Substitutions in a nanobody designed against Pcc1

The target was the archaeal transcription factor Pcc1: MRNNMNKTILLTINIPFKDKKEMHNAFLALQPELNFKGRAKISLKENNESSSLTIYIEAKDLASLHAAVGSQLRALKVITGVQNFSED

The starting nanobody, numbered sequentially along its chain, was: QVQLQESGGGLVMTGGSLRLSCAVSGRTFDISFVAWFRQAPGKEREFVSGMRLLTGTTYSADSVKDRFTISRDKTKNTVYLQMNSLKPEDTAVYYCAAAIFVPPDSVGKPSKYDYWGQGTQVTVSS

Modelled complex:
């Protein structure tokens, strides 16, 4: 069963963290990147039981999906780099 | 951090129309999908219609798809359910619900919704 005008491209990314604290810090740090307008939307959901963060990306086309994924991966690379230095 | 307030319910004759409103406030940036559910006495809460806020893509239960239309007014952060050709079996409490995210195959599952309104009664009489 298909919806009328099936234009939404959906991508789900699940990122595990070592504990809830690191997951929550990443959740907060990614908030500014959620300000896509128009052609893509990024949503975040914390999974406290598994200490994992789920990133949902909705996009109207592949170019917008690519841009949204790129922004999230760049932000995650910075976040995980800071967490590794902060461990000590 | 999202609040939902339904309005527009009431008593209407069979064949009549009503428009329900769901005012969405708070951190509205955090949600991606808004839906209407309904619950008749003694029955489980069932999906009626929903909308993806980015694309405007709509989903509707087969029992209402020819009679009910979901829409929104972006400027007022309000989602509507236009109900036409109402039948006595449409009598229920109607709930507005919002989700951070819901996949297409789960739009009808109440457990996937993060925020709920208090409900508005719709009664369709003969």
């Amino acid at each position: 069963m298909r919806n009328n005008m099936n234009k939404t491209i959906l991508l789900t990314i699940n990122i595990p963290f070592k504990d809830k604290k690191e997951m929550h810090n990443a959740f907060l740090a990614l908030q500014p990147e959620l300000n896509f307008k128009g052609r893509a939307k990024i949503s975040l959901k914390e999974n406290n039981e598994s200490s994992s963060l789920t990133i949902y990306i909705e996009a109207k086309d592949l170019a917008s999906l690519h841009a949204a994924v790129g922004s999230q991966l760049r932000a995650l690379k910075v976040i995980t780099g800071v967490q590794n230095f902060s461990e000590d | 951090q999202v609040q939902l307030q339904e309005s527009g319910g009431g008593l209407v004759m069979t064949g009549g129309s009503l428009r329900l409103s769901c005012a969405v406030s708070g951190r509205t940036f955090d949600i991606s999908f808004v839906a209407w559910f309904r619950q008749a006495p003694g029955k489980e809460r069932e999906f009626v219609s929903g909308m993806r806020l980015l694309t405007g893509t709509t989903y509707s239960a087969d029992s209402v798809k020819d009679r009910f239309t979901i829409s929104r007014d972006k400027t007022k952060n309000t989602v509507y359910l236009q109900m036409n050709s109402l039948k006595p079996e449409d009598t229920a409490v109607y709930y507005c619900a919002a989700a951070i995210f819901v996949p297409p195959d789960s739009v009808g599952k109440p457990s996937k919704y993060d925020y709920w309104g208090q409900g508005t009664q719709v009664t369709v009489s003969s």

All structures and effects on binding described here were computed from predictions of the interface, and none was measured.

Engineered together into the starting design, which served as the first baseline, F29M in CDR1 and L54I in CDR2 were predicted to loosen binding greatly. The binder's F29 had made a backbone hydrogen bond to target K41, while L54 had rested against target R39, A40, K41, E58 and K60. The mutant could not be placed reliably on Pcc1. Isoleucine branches closer to the backbone than leucine and may have fitted that patch poorly, but the two effects could not be separated. Neither substitution was kept.

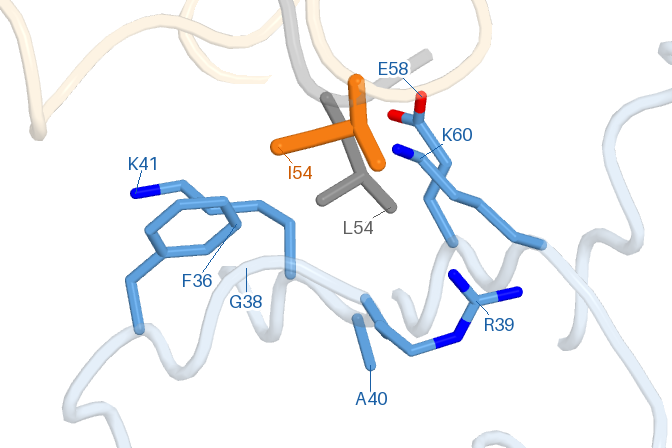
The L54I substitution beside target residues including R39, A40, K41, E58 and K60, with the old side chain in gray, the new one in orange and the target's residues in blue. These views use one predicted model apiece and draw its polar contacts as dashes; the discussion ignores those that don't recur across predictions.

Once I31Q was introduced into CDR1, the binder was predicted to hold the target far more loosely. I31 had only grazed target K41, yet with glutamine the model found no convincing arrangement of the complex. So slight a contact did not explain the loss, although isoleucine may have helped to shape the loop. I31 was retained.

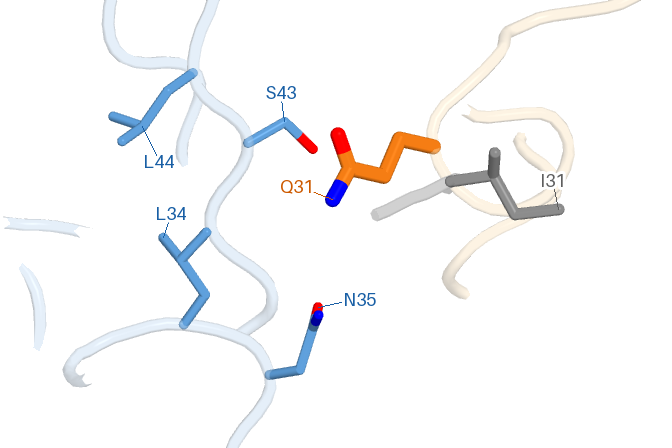
The I31Q substitution with target L34, N35, S43 and L44.

Upon the P104M substitution in CDR3, the modelled complex formed less readily. P104 had packed against target L10, a hydrophobic strand residue, and the mutant had no dependable binding position. Methionine is also hydrophobic, so the loss may have come from its greater length or from removing the restraint that proline places on a backbone. The baseline kept its proline.

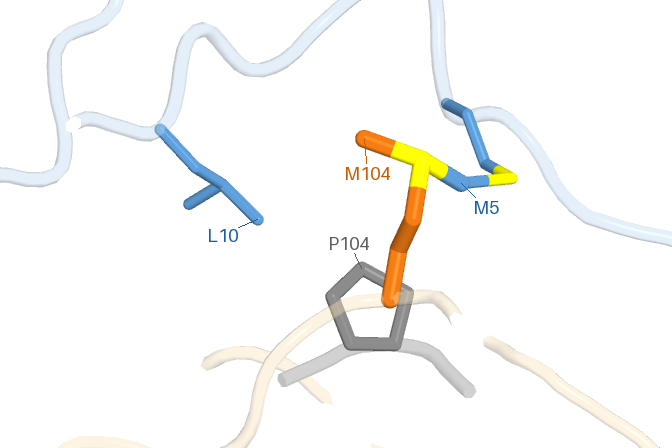
The P104M substitution with target M5 and L10.

Placed in the baseline, F29Y was predicted to preserve binding. Tyrosine made the same backbone hydrogen bond to target K41 that phenylalanine had made. A main-chain bond need not depend on the side chain, which probably explained why the added hydroxyl mattered so little. The substitution was not carried forward.

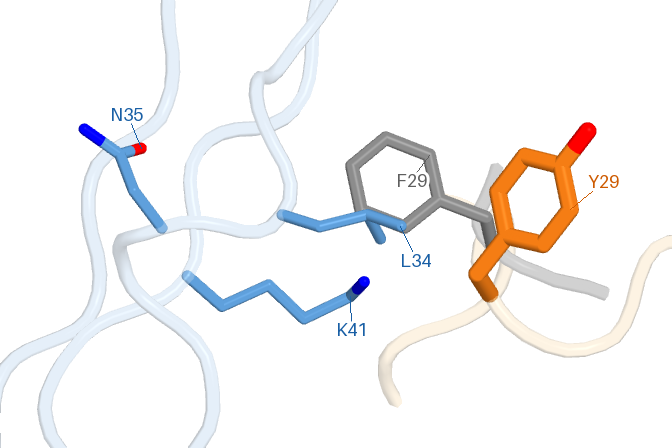
The F29Y substitution with target L34, N35 and K41.

With L54F in CDR2 and K109R in CDR3, the binder was predicted to bind more tightly. F54 kept the leucine's contacts with target R39, A40, K41, E58 and K60 and also reached G38. A broad aromatic ring can lie against backbone and the aliphatic stems of charged residues, which may have suited this patch. Neither lysine nor arginine at binder position 109 touched the target consistently. Elsewhere, the binder's S32 lost its hydrogen bond to target E58, and F101 lost its packing on the same residue. The contacts pointed toward F54, though this pair alone could not assign the credit. The double mutant became the baseline.

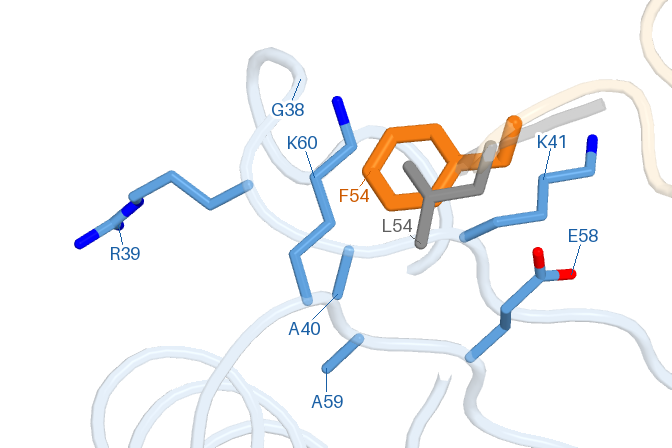
The L54F substitution with target G38, R39, A40, K41, E58 and K60.

Upon the F29D substitution, the complex was predicted to form about as readily as before. The backbone hydrogen bond to target K41 survived the exchange of a large ring for a small acid, and no salt bridge to that lysine appeared. This supported the inference that position 29 contributed mainly through its backbone in this pose. The baseline stayed unchanged.

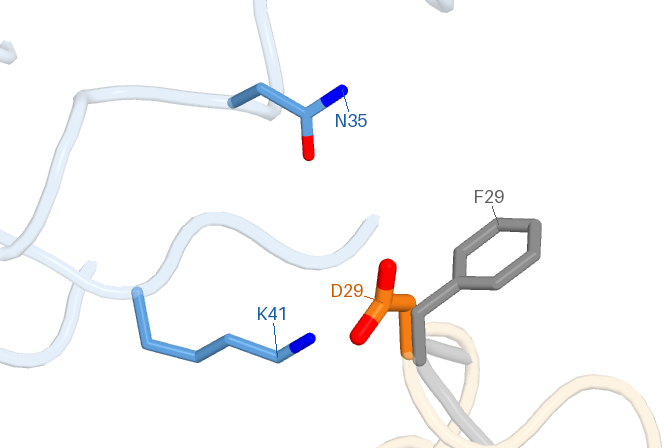
The F29D substitution with target N35 and K41.

Engineered into the baseline, the CDR2 pair F54L and T55H greatly weakened predicted binding. F54 had covered target G38 through K41 along with E58 and K60, and T55 had packed against and hydrogen bonded to target T8 and E58. No trustworthy complex emerged for the mutant. Leucine had been workable in the starting design, so crowding by the larger histidine was a plausible cause, perhaps compounded by loss of the ring at 54. Both substitutions were discarded.

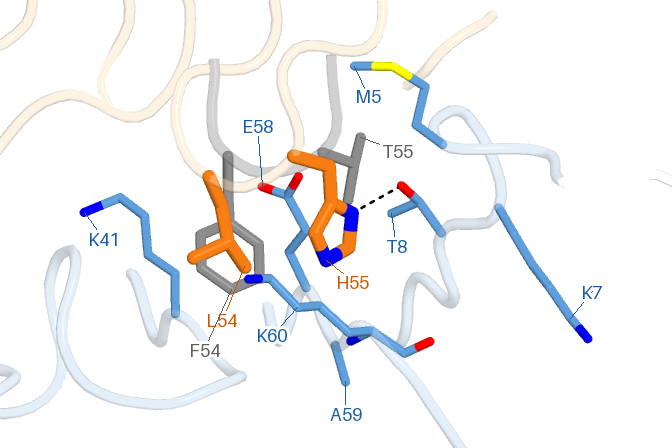
The F54L and T55H substitutions with target residues including T8, K41, E58 and K60.

When F29Y was introduced again, now alongside F54 and R109, the binder was expected to bind as before. Y29 again maintained the backbone hydrogen bond to target K41, so the tolerance of this position held in a second background. F29 remained in the baseline.

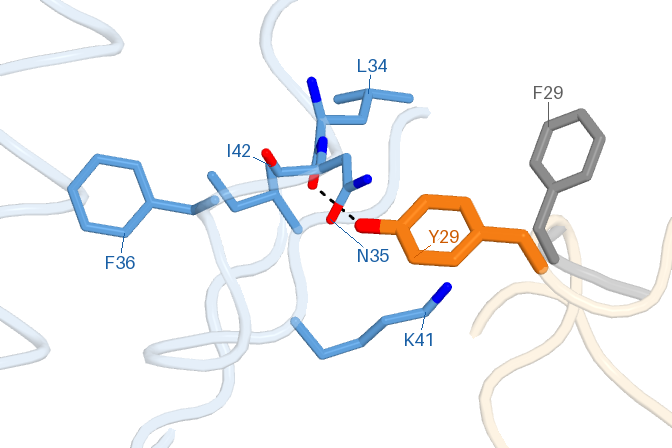
The F29Y substitution with target L34, N35, F36, K41 and I42.

Upon the F54G substitution, the modelled complex formed far less readily. Glycine removed the whole side chain that had lain across target G38 to K41, E58 and K60, and the binder no longer settled into a credible position. This single substitution suggested that bulk at 54 anchored the interface, although glycine may also have made CDR2 too flexible. F54 was retained.

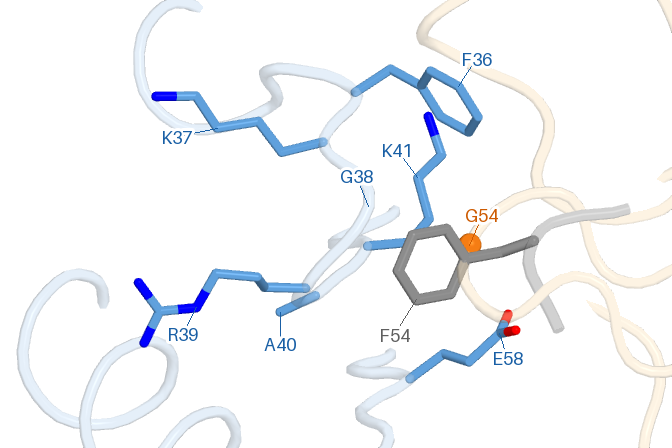
The F54G substitution with target G38, R39, A40, K41 and E58.

Built into the baseline, T55D was predicted to tighten binding. Aspartate kept a hydrogen bond to target T8 but gave up the threonine's packing there and its contacts with target E58. The neighboring F54 gained packing on target T8 and A59, and I31 gained a backbone hydrogen bond to target K41, while P104 lost touch with target L10. The short polar side chain may have let CDR2 seat its ring more fully. Its charge might also have suited the nearby target K7 and K60, though no salt bridge was seen. This mutant became the baseline.

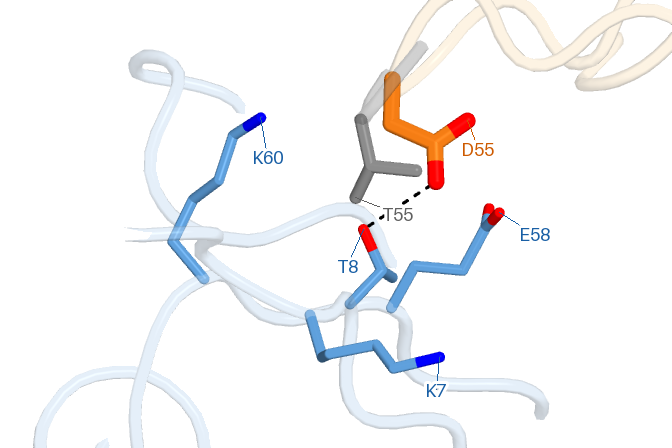
The T55D substitution with target K7, T8, E58 and K60.

Once F101I was introduced into CDR3, the binder gripped the target more tightly in the prediction. F101 had earlier been seen against target L10 and Y56, and against E58 in the starting design. I101 stayed on Y56 but otherwise packed on target S43, K45 and T54, and the binder shifted its position. F29 gained packing on target K41, and R52 on target L10 and E58. The smaller, branched side chain probably fitted these strands in a way that let the other loops settle closer. I101 joined the baseline.

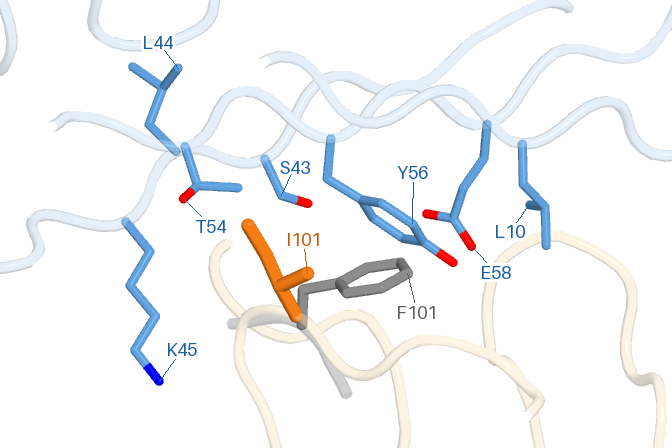
The F101I substitution with target L10, S43, K45, T54, Y56 and E58.

Upon the paired substitutions F54L and I101L, the complex was predicted to form much less readily. F54 had been packing on target T8, R39 to K41 and E58 to K60, and I101 on target S43, K45, T54 and Y56. The mutant yielded no reliable binding geometry. Both positions stayed hydrophobic, which suggested that shape mattered as well, but either leucine could have been responsible. Neither was kept.

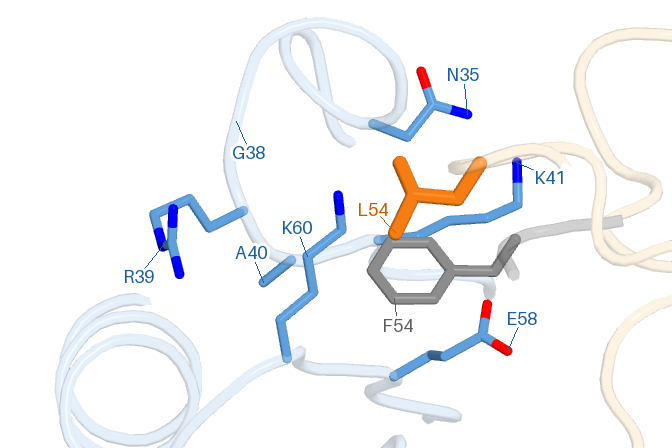
The F54L substitution with target G38, R39, A40, K41, E58 and K60.

Engineered into CDR3 of the baseline, D114G sharply loosened predicted binding. D114 had formed a salt bridge with target K45 since the starting design. Glycine could not supply that charge, and the mutant's placement became uncertain. The ion pair probably secured this part of the interface, although added loop flexibility could also have contributed. D114 was retained.

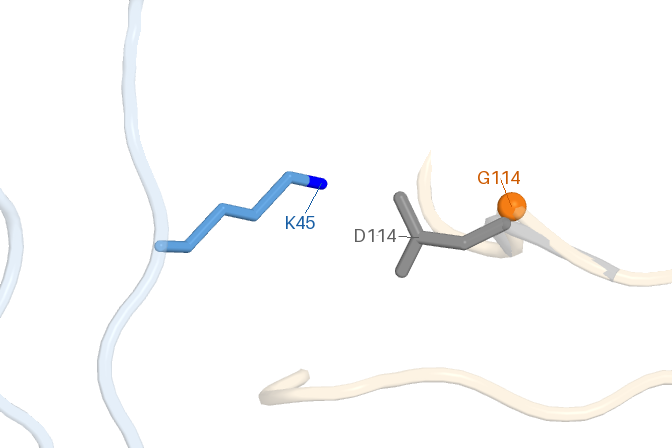
The D114G substitution, laid onto the baseline's pose, with target K45.

With I101V in place, the binder was predicted to bind much as before. Valine, shorter by one carbon, still packed on target T54 and Y56 but no longer reached S43 or K45. Those outer contacts therefore seemed dispensable, and the compact branched shape shared by valine and isoleucine appeared sufficient. The baseline kept I101.

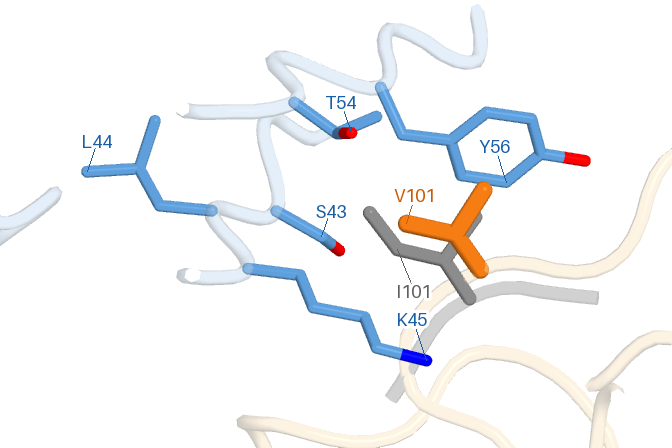
The I101V substitution with target S43, K45, T54 and Y56.

Upon the F54E substitution, the computed complex formed far less readily. The ring's packing on target T8, R39 to K41 and E58 to K60 gave way to a model with no well-defined position for the binder. Although R39, K41 and K60 might seem to invite an acid, glutamate offered less nonpolar surface and may have been repelled by target E58. As with glycine, the result suggested that this patch needed hydrophobic cover. The substitution was dropped.

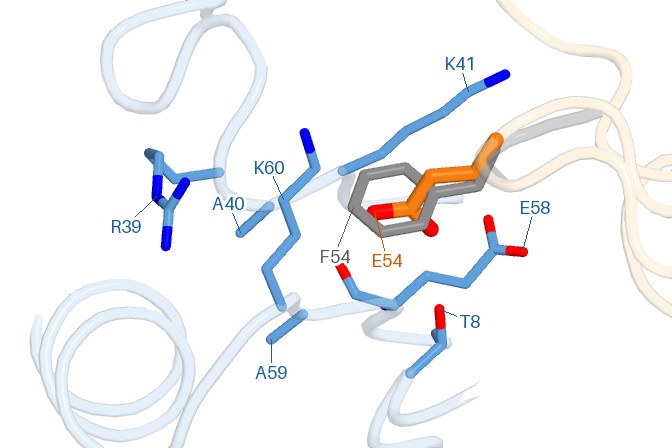
The F54E substitution, laid onto the baseline's pose, with target T8, R39, A40, K41, E58 and K60.

Introduced into CDR3 of the baseline, S106Y left predicted binding about the same. Neither serine nor tyrosine made lasting contact with Pcc1, so the larger side chain apparently had nothing to engage. Nearby, the binder's I101 gained packing on target L44 while I100 lost packing on target K45. S106 was retained.

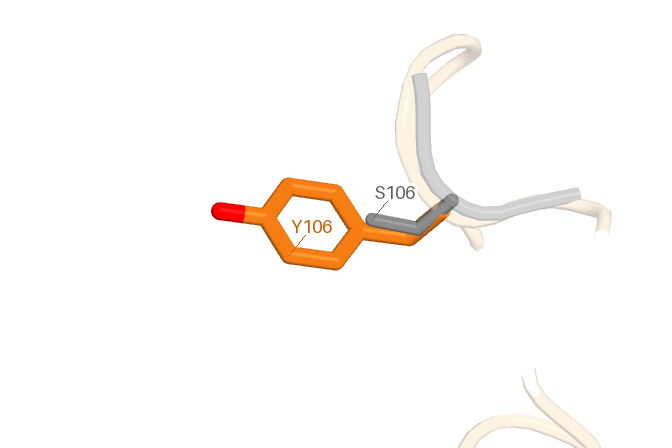
The S106Y substitution, with no target residue close enough to be drawn.

The best design overall carried L54F, T55D, F101I and K109R. It was predicted to bind far better than the starting nanobody, although confidence in its modelled interface was only moderate. Its sequence was: QVQLQESGGGLVMTGGSLRLSCAVSGRTFDISFVAWFRQAPGKEREFVSGMRLFDGTTYSADSVKDRFTISRDKTKNTVYLQMNSLKPEDTAVYYCAAAIIVPPDSVGRPSKYDYWGQGTQVTVSS

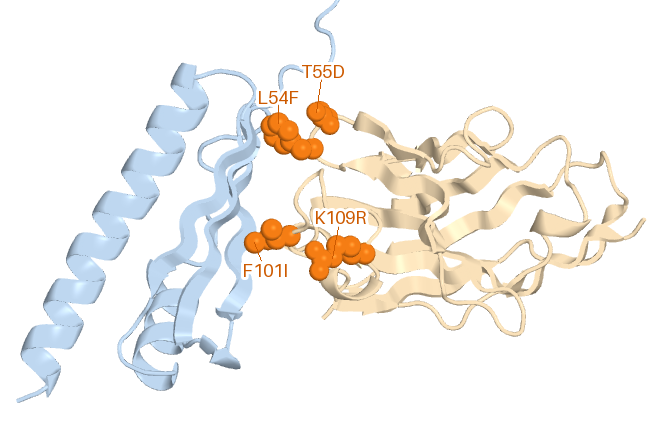
The whole final complex, with the target in pale blue, the binder in pale orange and the side chains that differ from the start as orange spheres.

Taken together, the predictions favored a binder that covered the target's strands and adjoining loops with well-fitted nonpolar side chains, supported by polar anchors. Position 54 did best with an aromatic ring spread over target T8, R39 to K41 and E58 to K60. Beside it, position 55 favored a short aspartate hydrogen bonded to target T8. Position 101 suited a compact, branched isoleucine or valine on target T54 and Y56. The models also favored keeping an acid at 114 opposite target K45, proline at 104 near target L10, and isoleucine at 31, whose backbone bonded to target K41. Position 29 bonded to K41 through its backbone too, but tolerated tyrosine or aspartate, while tyrosine at 106 brought no gain.

The predictions argued against glycine or glutamate at 54, glutamine at 31, methionine at 104 and glycine at 114. Methionine at 29, isoleucine or a return to leucine at 54, histidine at 55 and leucine at 101 appeared only in unfavorable pairs, so they warranted caution without being individually ruled out.